The target is a CDI immunity protein domain-containing protein from Bacillales: MSEEVFIIEEFSEKVELMRLYYKIIGDGKFMEAIENFKNKQGFGIDPVCCIFANEYQPGEEGYFGETGVNFSIQPPMAEVEENAIVDENVFFQYLTEAGEDYLTRRPQDRTRVEVSLKELKEILNLS

The starting binder is a nanobody of 113 residues: QVQLVESGGGLVQPGRSLRLSCAASGYISSFERMAWYRQAPGKQRELVASIYAGDITVYADSVKGRFTISRDNGKNTVYLQMNSLKPEDTAVYYCNVGSRTYWGQGTQVTVSS

Predicted structure:
């Protein structure tokens, strides 16, 4: 078990990790990740993971608050476990960015992506 | 312990190119993140580019398409190719390895007429 865990505080580094997450899960898993997110459930492929706050209870190891989303990366891809905690508005902003990037390579999926993101926005109660 | 030595900085005209190098001493796993940061006077240090195992790269929006990060694991060296330099790129550039633990002393890049 790694004895070191790093909590990213600087916003540009949180953005780095979120972008890295989508690069690592790849185009083949992108839509599967969104389907999990629509159930407020995380999605991960070694060594990255995305977890919603509702997946933990207070006092549980890994708990990071009542709301938000934690993006993480594990060794050996990173030297130590790193965590980027963002609110759901920021989560959705960068998911949308990842969706547009995905569509540059898979434009035939535009309707499917747009519908899924609209549904997710409603589930997250974002305005 | 890891020691990092940057080189390749200098004074150049807008539109020109520079190549920064960061040589690492000591053992660095091929899976570790390597990155370049920069800090302009009066500004906070900012991430410029990072590279991970499998040559997965992430760039800041301000440099995307102009800068390229790469690594040579056989030489324990990370590079930053900086093309189409702008005055806004003027800063001290720092090499970083690990979880922001190991930093070089920095190399000055100045883009001016």
């Amino acid at each position: 078990m790694s004895e070191e865990v790093f909590i990213i505080e600087e916003f540009s580094e949180k953005v780095e990790l979120m972008r890295l997450y989508y690069k690592i899960i790849g185009d083949g898993k992108f839509m599967e990740a969104i389907e999990n997110f629509k159930n407020k459930q995380g999605f991960g492929i070694d060594p990255v993971c995305c977890i919603f706050a509702n997946e933990y209870q207070p006092g549980e190891e890994g708990y990071f608050g009542e709301t938000g989303v934690n993006f993480s990366i594990q060794p050996p891809m990173a030297e130590v476990e790193e965590n980027a905690i963002v609110d759901e508005n920021v989560f959705f902003q960068y998911l949308t960015e990842a969706g547009e990037d995905y569509l540059t390579r898979r434009p035939q999926d535009r309707t499917r992506v747009e519908v899924s993101l609209k549904e997710l926005k409603e589930i997250l109660n974002l305005s | 312990q890891v020691q990092l030595v940057e080189s390749g900085g200098g004074l150049v005209q807008p539109g020109r190119s520079l190549r920064l190098s960061c040589a690492a001493s000591g053992y660095i796993s091929s899976f570790e993140r390597m990155a370049w940061y920069r800090q302009a006077p009066g500004k906070q240090r900012e991430l410029v580019a990072s590279i991970y195992a499998g040559d997965i790269t992430v760039y800041a929006d301000s440099v995307k398409g102009r800068f390229t990060i790469s690594r040579d694991n056989g030489k324990n060296t990370v590079y930053l190719q900086m093309n189409s330099l702008k005055p806004e790129d003027t800063a001290v550039y720092y090499c970083n390895v690990g979880s922001r633990t190991y930093w070089g002393q920095g190399t000055q890049v100045t883009v001016s007429s």

The site has a helical part, where target E13 and E16 lie beside R19, L20 and K23, and a loop carrying M77 and E79, with F6 and E82 on nearby strands. The nanobody surrounds target E16 with R33 in CDR1, S50 and Y52 in CDR2, and R100 in CDR3. Numbering is sequential along each chain and follows no antibody scheme. All structures and binding outcomes here are computed predictions, not measurements.

We begin with S50N in CDR2, and with it the binder is expected to bind far less tightly. The serine hydrogen-bonds to target E16, whereas the asparagine variant cannot be placed reliably on the target. Asparagine can also donate hydrogen bonds, so its extra bulk may be the trouble.

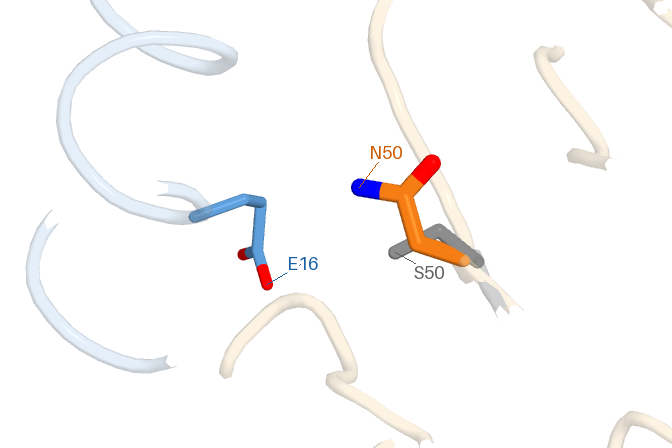
S50N is shown beside target E16, with the old side chain gray, the new one orange and the target blue. These views use one predicted model apiece and draw its polar contacts as dashes; the description keeps to bonds found in a majority of the models.

As a result of S50L, Y52I and R100P together, much predicted affinity is lost. No convincing complex forms. The mutations remove both hydroxyls that bond to target E16, along with an arginine that pairs with target E13, E16 and E82, so the blame cannot be apportioned.

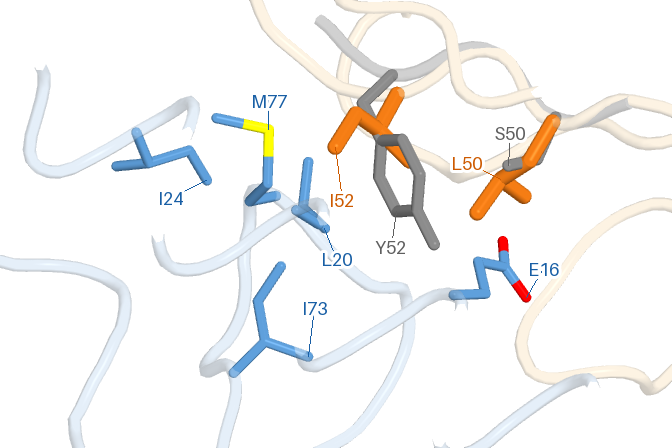
Y52I and S50L are overlaid on the earlier pose, near target E16, L20 and M77.

If the binder is given S99K in CDR3, it is predicted to bind about as strongly as before. A hydrogen bond to target E82 becomes salt bridges to E16 and E82, but binder R100 loses its own bridge to E16. The neighboring positive charges may simply be trading partners. The starting sequence remains the working design.

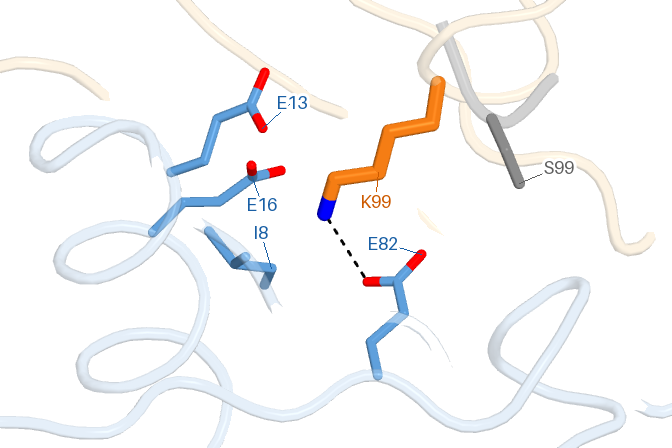
S99K is shown near target E13, E16 and E82, with the old binder overlaid on the new pose.

One would expect the next variant, Y52D, I56L and V58E in CDR2, to bind far more weakly than the working design. All three original residues lie against target L20, and the variant has no dependable pose. Two new carboxylates probably suit neither that leucine nor the acidic E16 beside it.

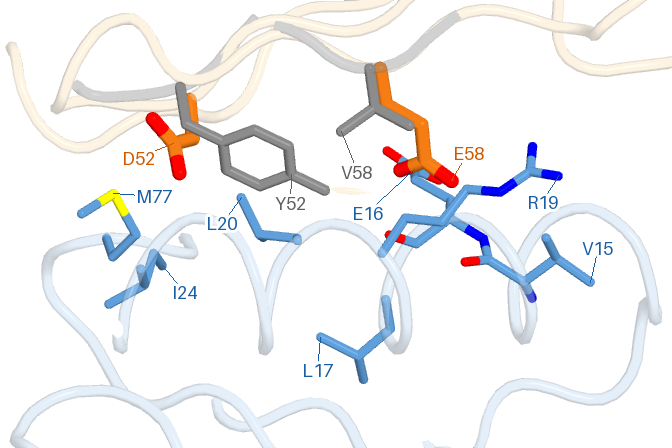
V58E and Y52D are overlaid on the earlier pose, near target E16, R19 and L20.

With Y52L alone, the binder is expected to bind much less tightly. The tyrosine hydrogen-bonds to target E16 while resting on L20 and M77; with leucine, the binder's placement becomes uncertain. Hydrophobicity alone seems insufficient, though we cannot separate the ring's contribution from the hydroxyl's.

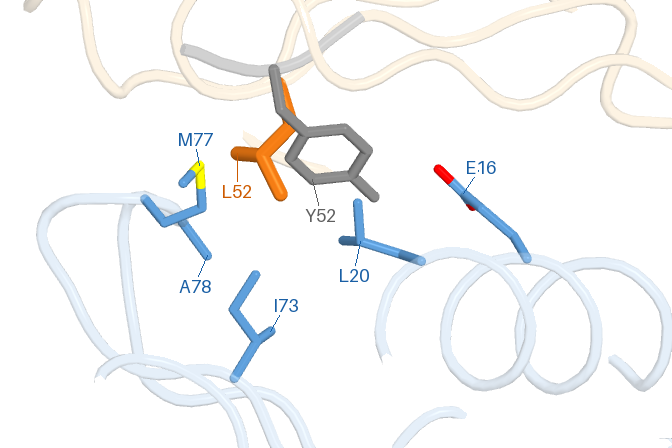
Y52L is overlaid on the earlier pose, among target E16, L20 and M77.

As a result of I28T in CDR1, predicted affinity is gained. Neither residue makes lasting contact with the target. Binder E32, however, leaves the like-charged target E79 and settles against P76, so the benefit may be indirect relief of repulsion. I28T enters the working design.

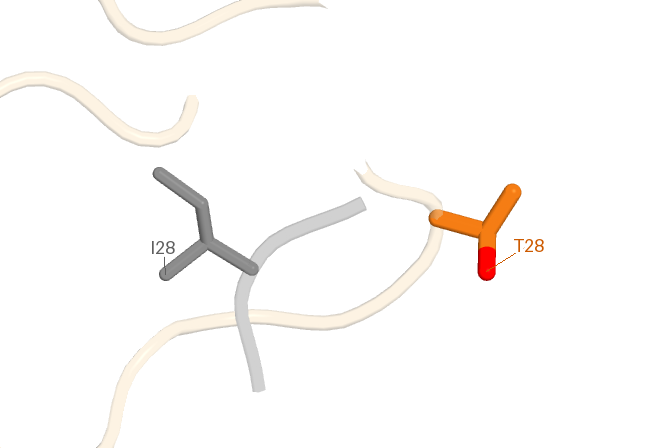
I28T is shown with the old binder overlaid on the new pose and no target residue close enough to draw.

If we then introduce V58I and S99R, the binder is predicted to bind more strongly. Isoleucine covers the same target residues as valine (E16, R19, L20 and K23), perhaps more fully. Binder residue 99, by now resting on target E79, switches to salt bridges with E16 and E82. Binder R100 gives up its bridge to E82, and T101 gains a hydrogen bond to target E79. Either mutation could be responsible, and both are kept.

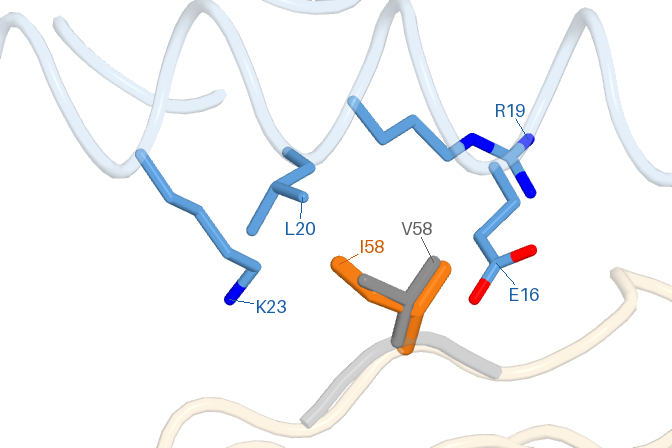
V58I is shown against target E16, R19, L20 and K23.

One would expect the R100F variant to bind about as tightly as this working design. The arginine now leans on target F6, while phenylalanine only grazes E13. The charge at this position appears dispensable here, and the mutation is not kept.

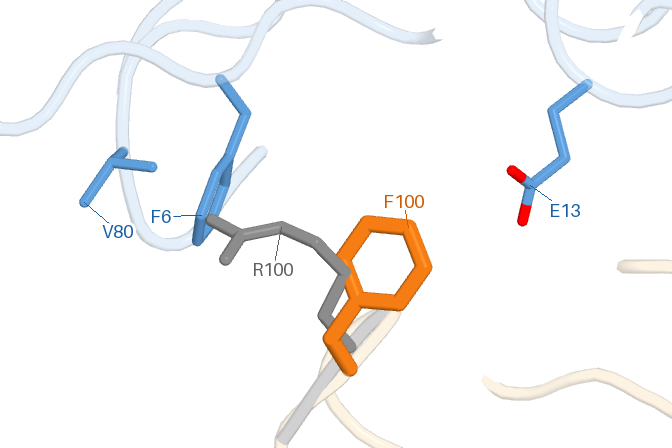
R100F is shown near target F6, E13 and V80.

With F31L in CDR1, A53S in CDR2 and R99S in CDR3, the binder is expected to bind less tightly. Binder residue 31 stays off the interface, and S53 just brushes target M77. Residue 99 loses its bridges to target E16 and E82, although binder R100 recovers the one to E82. Those losses are a tempting explanation, but this step does not isolate them.

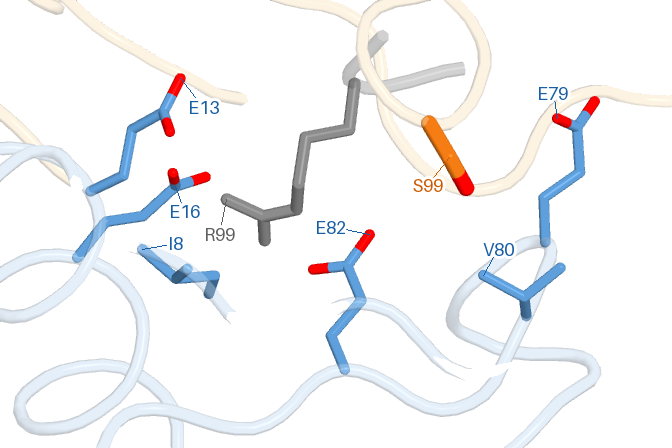
R99S is shown near target E16, E79 and E82.

As a result of R33Y in CDR1, a great deal of predicted affinity is lost. The arginine forms a salt bridge with target E16, whereas the tyrosine scarcely reaches M77. With so much of the binder closing around that glutamate, a countercharge at this position is probably important. R33 stays.

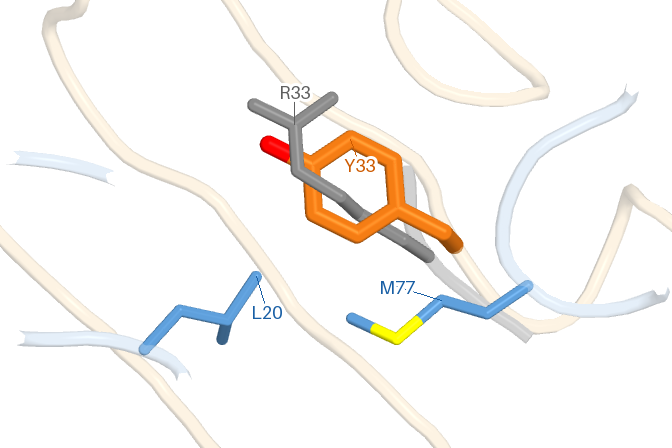
R33Y is shown near target L20 and M77, with the old binder overlaid on the new pose.

If the binder takes E32S and R100G, it is predicted to bind about as strongly. Binder S32 keeps the contact with target M77, hydrogen-bonds to its backbone, and bonds through its own backbone to E79. Glycine gives up the contact with target F6, and binder T101 loses its bond to E79. Gains and losses may cancel, and neither mutation is adopted.

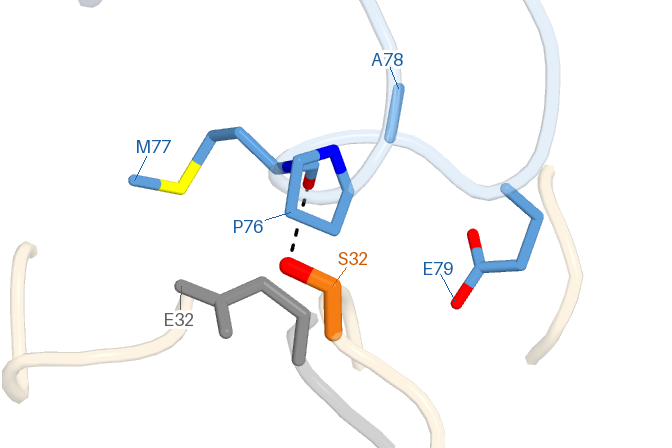
E32S is shown beside target P76, M77, A78 and E79.

One would expect the R99G variant to bind about as tightly as the working design. The bridges from this position to target E16 and E82 vanish, but binder R100 again picks up E82, perhaps compensating. Losing R99 is therefore unlikely to explain by itself the earlier setback involving R99S. The working design keeps its arginine.

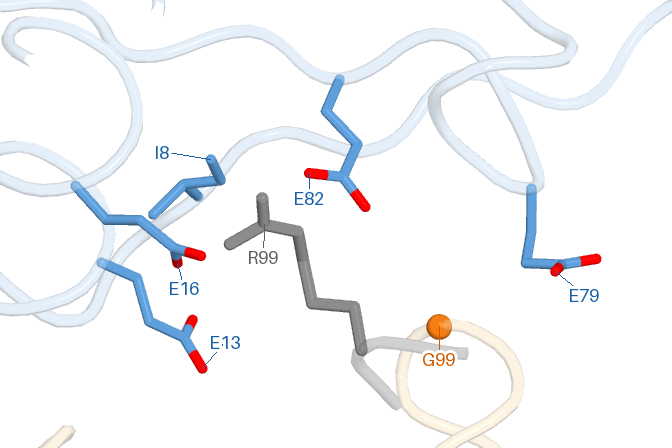
R99G is shown near target E16, E79 and E82.

With E32A, A53V and G98Y, one in each CDR, the binder is expected to bind more tightly. Where glycine hardly met target E79, the tyrosine lies across E79 and V80 and hydrogen-bonds to E4. Binder A32 removes a negative charge near an acidic loop, adds target A78 to its M77 contact, and bonds through its backbone to E79. Binder V53 only skims target P76 and M77. The tyrosine's new surface is suggestive, but the credit belongs to the set, and all three are carried forward.

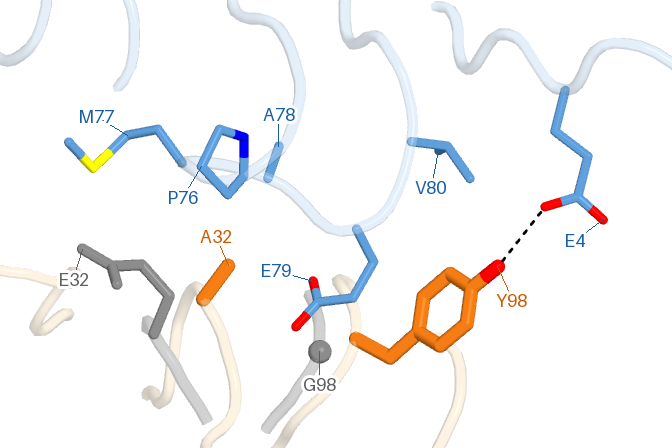
E32A and G98Y are shown with target E4, M77, A78, E79 and V80.

As a result of S50G, I56V and Y98N, predicted affinity falls sharply. Valine preserves the packing on target L20 and K23, but glycine loses the hydrogen bond to E16, and asparagine keeps E79 while losing E4 and V80. The changes at binder positions 50 and 98 look the likelier causes.

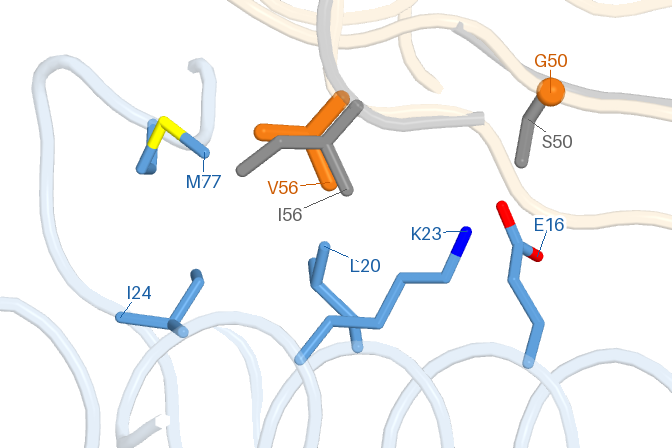
I56V and S50G are shown near target E16, L20 and K23.

If the binder is given S50K and R99Y, it is predicted to bind far less strongly. The pose shifts, and lysine pairs with target E13 and E82 where serine bonded to E16. Tyrosine keeps the arginine's contacts with target F6 and I8 and bonds to the E9 backbone, but cannot replace its bridges to E13, E16 and E82. Binder R33 also loses target E16, suggesting that new salt bridges do not make up for disrupting that cluster.

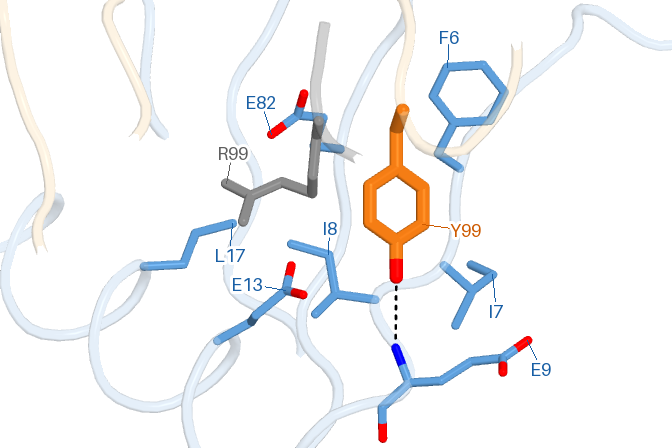
R99Y is shown among target F6, I8, E9, E13 and E82.

One would expect the A32S variant to bind about as tightly as the working design. Serine keeps the alanine's contacts and adds a hydrogen bond to the backbone of target P76, which may only repay the cost of taking the hydroxyl out of water. Alanine stays.

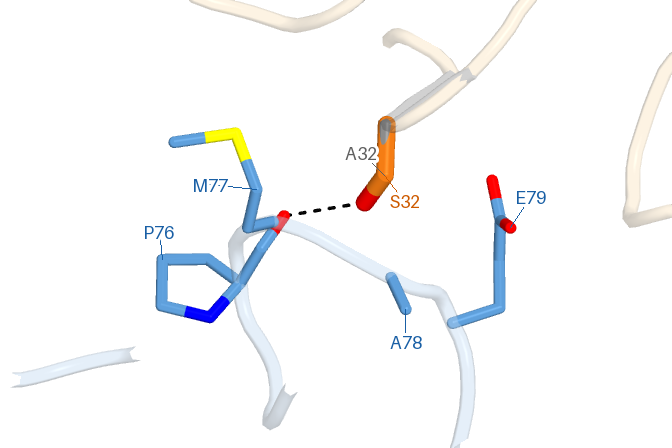
A32S is shown beside target P76, M77, A78 and E79.

The best design carries I28T, E32A, A53V, V58I, G98Y and S99R. It has a confidently modelled interface and is predicted to bind far more tightly than the start: QVQLVESGGGLVQPGRSLRLSCAASGYTSSFARMAWYRQAPGKQRELVASIYVGDITIYADSVKGRFTISRDNGKNTVYLQMNSLKPEDTAVYYCNVYRRTYWGQGTQVTVSS

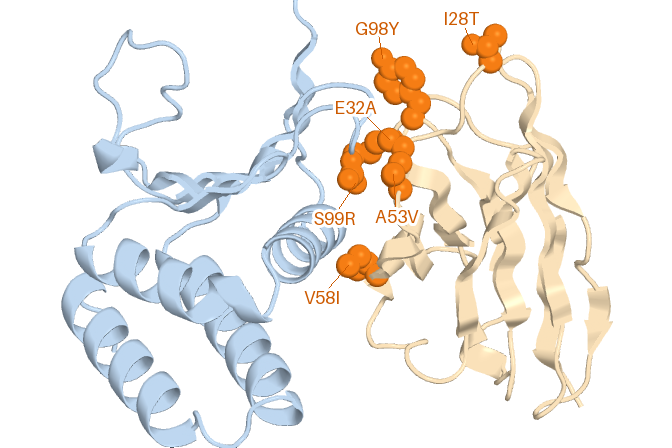
The final complex is shown with the target pale blue, the binder pale orange and the mutated side chains as orange spheres.

Above all, the predictions favor an intact cluster around target E16: arginine at binder position 33, a small serine at 50 and tyrosine at 52. Each single replacement tried there is very costly. Beside them, the favored design sets aliphatic side chains at 56 and 58 over target L20 and K23, while framework Y37 and D61, never varied, engage target E13 and R19.

Toward the target's loop, the predictions favor a small, uncharged residue at binder position 32 and tyrosine at 98, as a package with V53, and threonine at 28 helps without direct contact. Arginines at 99 and 100 complement the target's glutamates, though either proves replaceable when changed alone. What to avoid is bulk at 50, loss of R33 or Y52, and probably new acidic side chains in CDR2 facing target E16 and L20.